# Tuning a minibinder against a bacterial transcriptional regulator

The starting design was an 82-residue minibinder, modelled with two helices and a loop against a bacterial transcriptional regulator (possibly a single domain of it).

Target sequence: MKLKYVRESEVLKALAHPVRLQMVEIITSLREDECSVSTIQKKLGMPQSTVSQHLQILRNKGIIEGNKRKAAICYRVKDRYAKEILRMLTGS

Starting binder: MLSREELKERVDQAAARLLRMIVESGENGSSSAARRGLIRFLEPLGALAEATGQDDPVDLDNFTREQLEELLRIADEAIAAS

On the binder's first helix, Leu19 lay against target Glu8, Leu12, Tyr81 and Ile85, and Asp12 formed a salt bridge with target Lys13. The second helix met target Ala16, Met88 and Leu89. The loop hydrogen-bonded to target Arg20 and to the backbone of target Lys13.

All structures and binding effects described here were computed, and none was measured. Each round mutated the parent, meaning the best binder so far. Residues belong to the binder unless labelled as the target's.

## Round 1

Glu27→Lys/Gly46→Ala/Asp56→Gly/Pro57→Phe was predicted to be harmful. The variant had no reliable pose, so its contacts could not be read. In the parent's loop, Pro57 rested on target Lys13, Ala14 and Ile57. Replacing a rigid proline while putting glycine beside it may have loosened the loop, although no mutation was tested alone.

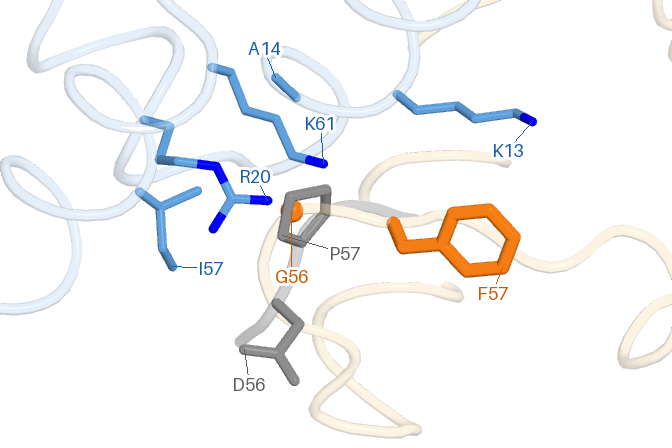
Pro57→Phe and Asp56→Gly near target Lys13, Arg20 and Ile57, with old side chains gray, new ones orange and target residues blue. These views use one predicted model apiece and draw its polar contacts as dashes; only those that persist from model to model count as bonds in the text.

## Round 2

Leu38→Phe/Ala49→Gln/Asp56→Glu/Leu60→Ala ranked lower than the parent, and its placement on the target was uncertain. On the second helix, Leu38 had only grazed target Leu12 and Ile85, and Ala49 had grazed target Ala16. Larger side chains there evidently did not secure the complex in this combination.

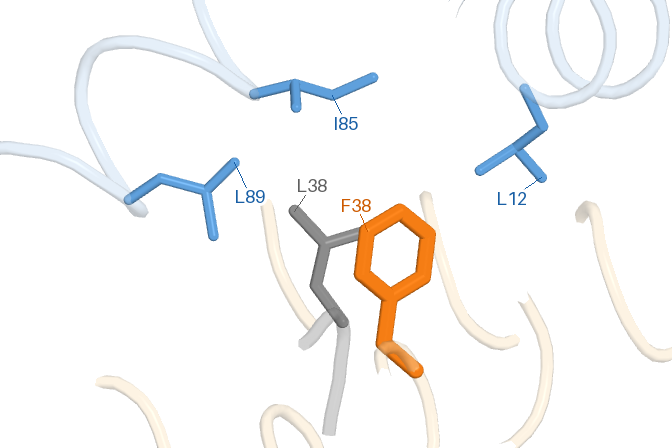
Leu38→Phe with target Leu12, Ile85 and Leu89.

## Round 3

Leu60→Val alone was a predicted loss and left no dependable pose. Leu60 had made no lasting contact with the target, so the interface does not explain the result. Leucine may have supported the binder's own loop in a way that the shorter, β-branched valine could not.

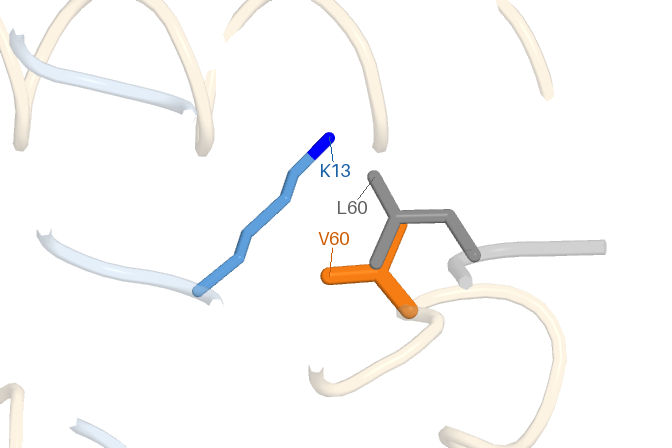
Leu60→Val with target Lys13.

## Round 4

Asp12→Asn/Glu27→Asp/Ala49→Phe/Gln54→Met was predicted to diminish binding, again without a trustworthy pose. Asparagine lacks the charge that Asp12 used to pair with target Lys13, which is one plausible cost. The other three positions had been at the margins of the interface. The starting design remained the parent.

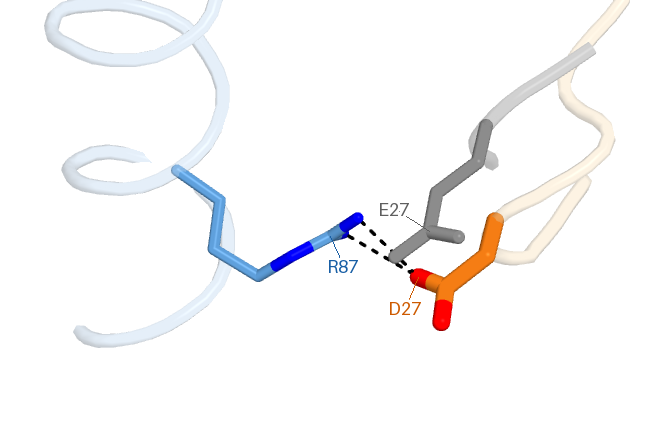
Glu27→Asp with target Arg87.

## Round 5

Gln13→Glu/Ala16→Gly/Arg17→Lys/Gly46→Ala brought a large predicted gain and became the parent. On the first helix, Ala16 had pressed against target Tyr5 and Glu8, whereas glycine only brushed that surface. Glu13 and Lys17 now both packed on target Tyr5. Removing the methyl group may have let the helix settle differently, though the four mutations share the credit.

Ala46 remained in light contact with target Ala16, His17 and Pro18, and may have steadied the second helix. Elsewhere, Asp12 gained packing on target Ser9 and Leu38 on target Leu12. Gln54 gained a backbone hydrogen bond to target His17, while Asp56 lost its bond to target Arg20.

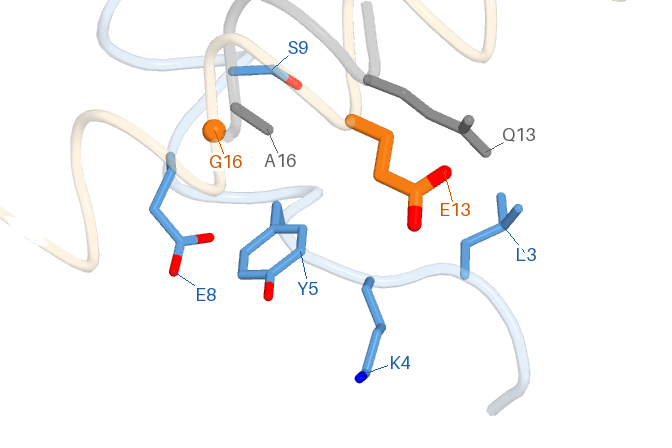
Ala16→Gly and Gln13→Glu with target Leu3, Tyr5, Glu8 and Ser9.

## Round 6

Ile22→Val was predicted to be harmless but no improvement, and was not kept. The shorter side chain gave up a faint contact with target Glu84 and Met88, and Asp12 stopped packing on target Ser9. Neither contact seemed to count for much here.

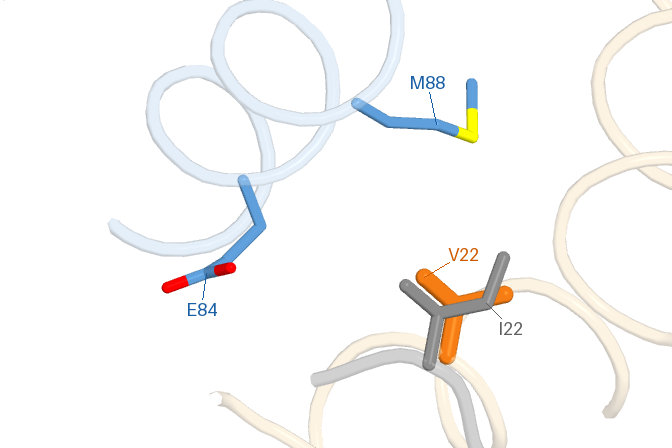
Ile22→Val with target Glu84 and Met88.

## Round 7

Ala15→Gly was predicted to boost binding and was carried forward. Both residues only skimmed target Leu12, so the contacts offer no clear explanation. Glycine usually destabilizes a helix, but a second one beside Gly16 may have given the first helix more room against the target.

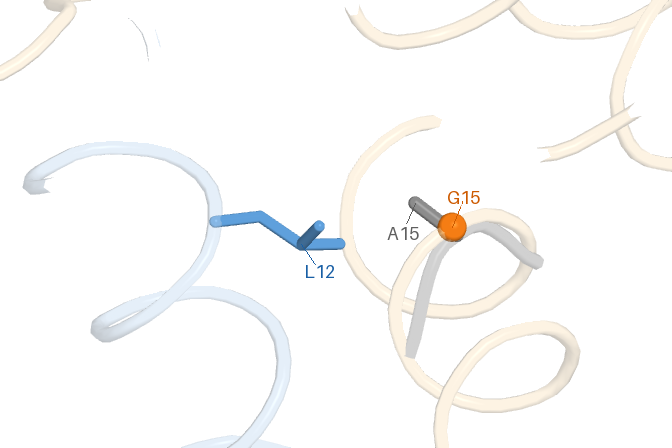
Ala15→Gly with target Leu12.

## Round 8

Glu13→Asn/Phe41→Tyr/Ala49→Leu/Leu60→Ile ranked far lower. Asn13 made new hydrogen bonds to the backbone of target Lys2 and Lys4, and Tyr41 touched target Leu12 as lightly as phenylalanine had. However, position 49 no longer packed on target His17, and position 60 eased away from target Lys13. Asp55 also lost its hydrogen bonds to target His17, Arg20 and Gln53. Disturbing the loop probably outweighed the new bonds near the target's N-terminus.

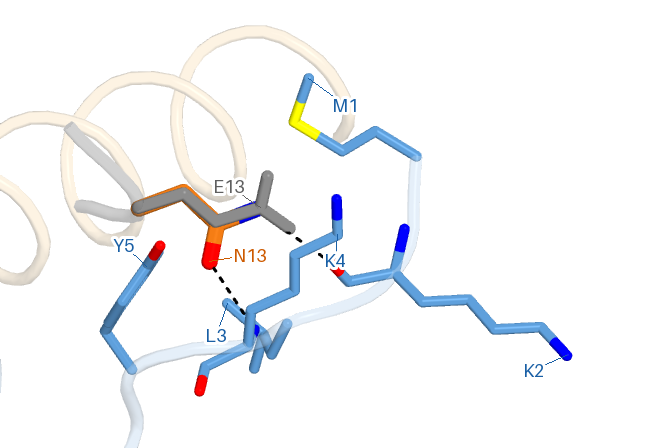
Glu13→Asn with the target's N-terminal stretch, Met1 to Tyr5.

## Round 9

Asp12→His/Lys17→Gln/Leu19→Ile/Arg35→Leu was a large predicted loss, with no convincing pose. All four positions had been in contact. Asp12 paired with target Lys13, Lys17 lay on target Tyr5, Leu19 met the patch around target Leu12 and Ile85, and Arg35 lay on target Met88. Losing the salt bridge or reshaping the leucine could each have contributed.

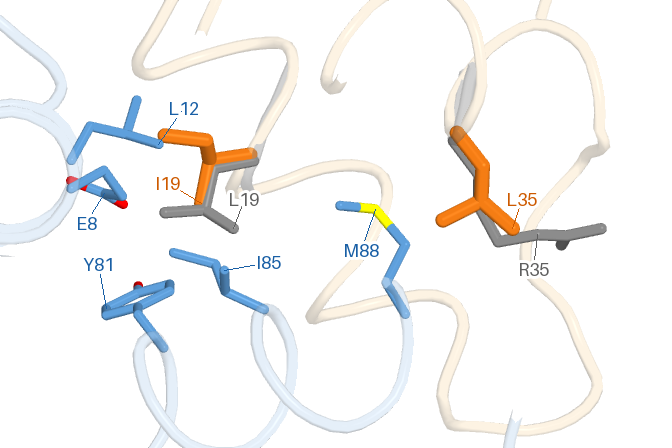
Leu19→Ile and Arg35→Leu, laid onto the parent's pose, with target Glu8, Leu12, Tyr81, Ile85 and Met88.

## Round 10

Leu38→Trp/Ile39→Asn/Leu42→Trp/Asp55→Trp was predicted to be very harmful. The tryptophans reached widely: Trp38 added target Leu21, Ile85 and Leu89, and Trp42 met target Ala16, Pro18 and Leu21. But polar Asn39 abandoned the hydrophobic contact that isoleucine had made with target Met88 and Leu89. Trp55 kept the backbone bond to target Arg20 while losing the aspartate's bonds to target His17 and Gln53. The added bulk apparently could not make up for those losses.

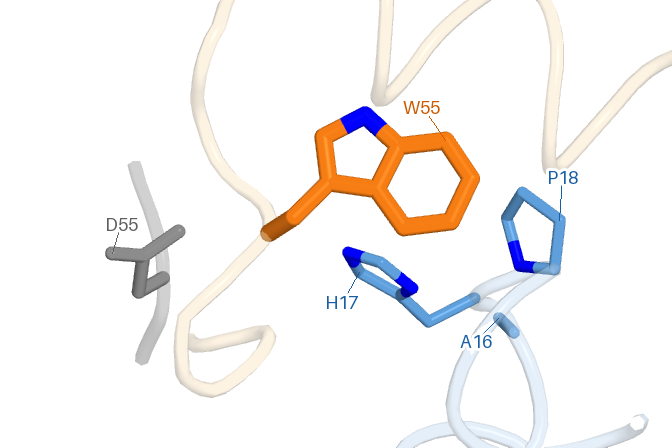
Asp55→Trp with target Ala16, His17 and Pro18, the old binder laid onto the new pose.

## Round 11

Glu9→Gln/Lys17→Tyr/Leu38→Gln/Leu42→Met was predicted to diminish binding sharply. Gln9 picked up target Leu3, Tyr17 stayed on target Tyr5, and Met42 spread from target Leu12 to target Leu15, Ala16, Leu21 and Ile85. Gln38 kept target Met88 but let go of target Leu12. Placing an amide against this oily surface may have been costly, though the contacts do not single out a cause.

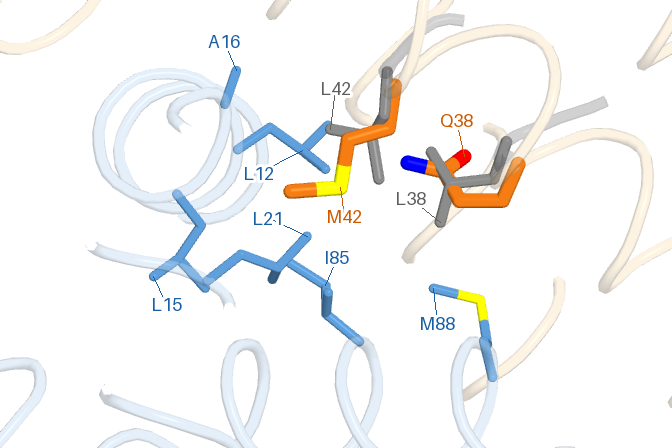
Leu42→Met and Leu38→Gln with target Leu12, Leu15, Ala16, Leu21, Ile85 and Met88.

## Round 12

Lys17→Arg/Leu19→Gln/Leu42→Phe/Leu60→Lys ranked much lower and could not be placed with confidence. Arg17 merely restored the starting residue. The other mutations removed leucines that had packed on the target, at positions 19 and 42 on target Leu12 and at 60 on target Lys13. Burying glutamine at 19 was a likely penalty, as was bringing Lys60 near another positive charge.

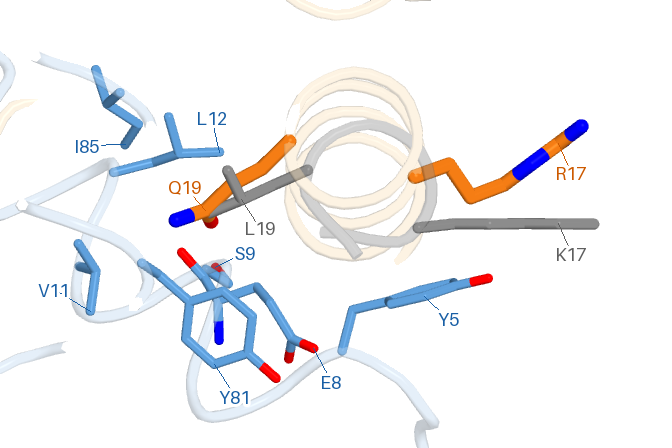
Leu19→Gln and Lys17→Arg with target Tyr5, Glu8, Leu12, Tyr81 and Ile85.

## Round 13

Glu24→Asp/Glu43→Phe/Pro44→Val/Asp56→Gly was predicted to be helpful and became the parent. Glu43 had made no consistent contact, whereas Phe43 reached target Leu21 and Leu89, extending the second helix's hydrophobic face. That is the most visible explanation, though it was not isolated. Asp24 and Val44 stayed off the target, but removing a proline may have regularized the helix.

Position 56 bonded to target Arg20 in both parent and variant, through the backbone, which glycine retains. Phe41 now packed on target Leu12, and Leu42 shifted to target Leu15 and Ala16. Ala49's packing on target His17 and Asp55's bond to target Gln53 were lost. Asp56→Gly and Gly46→Ala had now both appeared in gains, so the loss in round 1 did not rule them out.

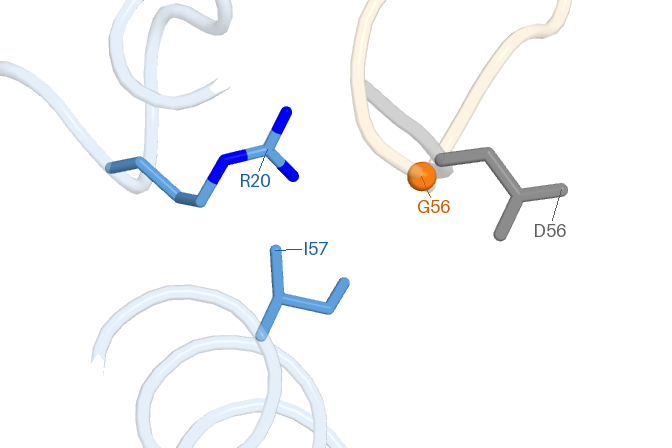
Asp56→Gly with target Arg20 and Ile57.

## Round 14

Val23→Ile was predicted to be neutral, and valine was retained. Both residues lay against target Tyr81 and Glu84, so the extra carbon found no new partner. Leu45 lost its packing on target Leu12 without evident cost.

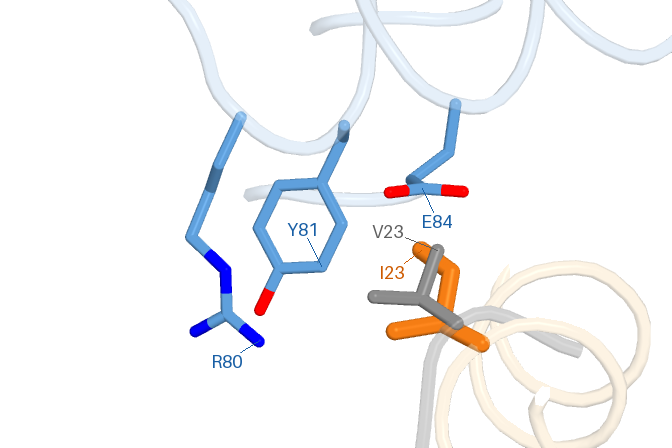
Val23→Ile with target Arg80, Tyr81 and Glu84.

## Round 15

Glu9→Gln/Gly15→Val/Leu19→Asp/Gln54→Asn gave a large predicted loss, and no credible pose emerged. Aspartate at 19 would put a negative charge against hydrophobic target Leu12 and Ile85, close to acidic target Glu8. Valine at 15 added bulk where even alanine had ranked below glycine. Either could plausibly have disrupted the first helix's fit.

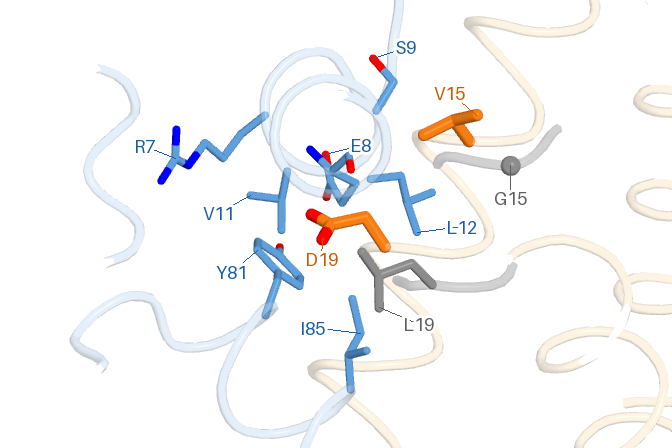
Leu19→Asp and Gly15→Val, laid onto the parent's pose, with target Glu8, Leu12, Tyr81 and Ile85.

## Round 16

Glu9→Gln/Leu19→Phe/Phe43→Met/Leu45→Ala ranked lower. Phe19 kept the leucine's partners and added target Val11, but Arg20 next door lost its hydrogen bond to target Tyr81. Gln9 left target Leu3, and Met43 held target Leu21 without reaching target Leu89. Ala45 only brushed target Ala16, where leucine had covered target Leu12, Lys13 and Ala16. Thinner packing along the second helix may account for the drop.

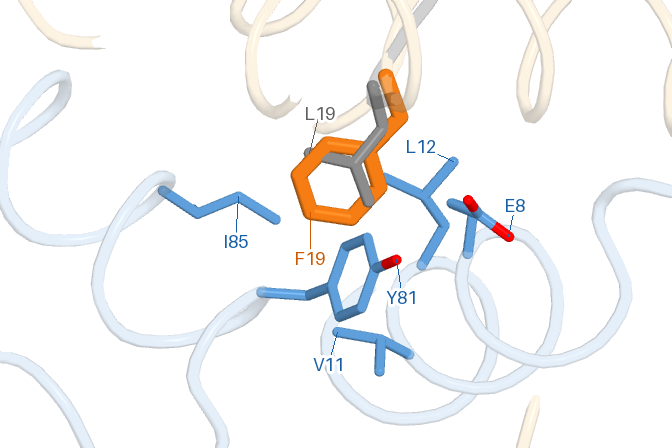
Leu19→Phe with target Glu8, Val11, Leu12, Tyr81 and Ile85.

## Round 17

Gly16→Gln/Glu27→Ala/Ala49→Ile/Gly56→Gln was predicted to be strongly harmful. Gln16 packed on target Val6, Glu8 and Ser9, but Lys17 and Arg20 both came off target Tyr5. This suggests that a side chain at 16 propped the helix away from that ring. Ile49 gained packing on target His17, Gln56 kept the backbone bond to target Arg20, and Ala27 lost only a marginal contact.

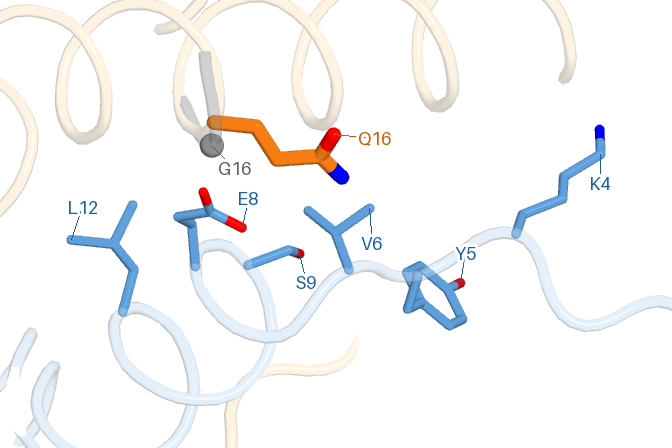
Gly16→Gln with target Tyr5, Val6, Glu8 and Ser9.

## What the target wants

The best design came from round 13 and carried the mutations of rounds 5, 7 and 13. It ranked far higher than the start, with a confidently predicted interface.

Final binder: MLSREELKERVDEAGGKLLRMIVDSGENGSSSAARRGLIRFLFVLAALAEATGQDGPVDLDNFTREQLEELLRIADEAIAAS

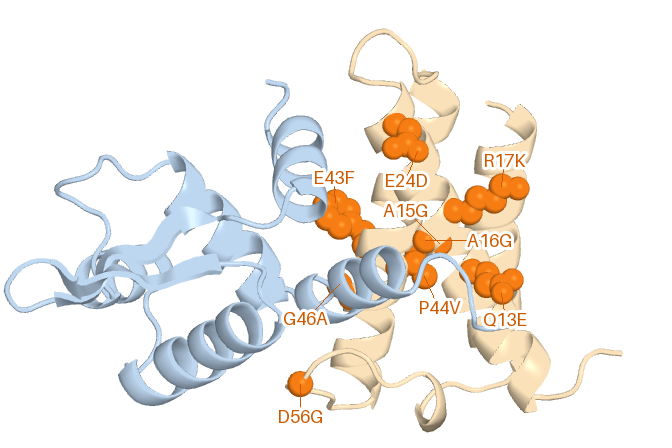
The final complex, with the target pale blue, the binder pale orange and side chains that differ from the start as orange spheres.

On the first helix, the predictions favor leucine at 19 against target Leu12, Tyr81 and Ile85, with valine or isoleucine at 23. They favor glycine at 15 and 16, with direct evidence only for 15. Charged residues complete this face: Asp12 pairs with target Lys13, Lys17 lies on target Tyr5, and Arg20 pairs with target Glu8 and hydrogen-bonds to target Tyr81.

On the second helix, they favor hydrophobic side chains. Leu38, Ile39, Phe41, Leu42, Phe43 and Leu45 together cover target Leu12, Leu15, Ala16, Leu21, Met88 and Leu89. In the loop, the backbone supplies the hydrogen bonds, from Asp55 and Gly56 to target Arg20 and from Val58 to target Lys13. Pro57 packs on target Ile57 and Lys61, and leucine is preferred at 60.

The changes to avoid are polar residues at 19, 38 or 39, bulk at 15, 16 or 49, and loss of the charge at 12. These were tested only in combinations, so each warning is tentative. Extra contacts alone were a poor guide, since several variants touched new target residues and still ranked lower.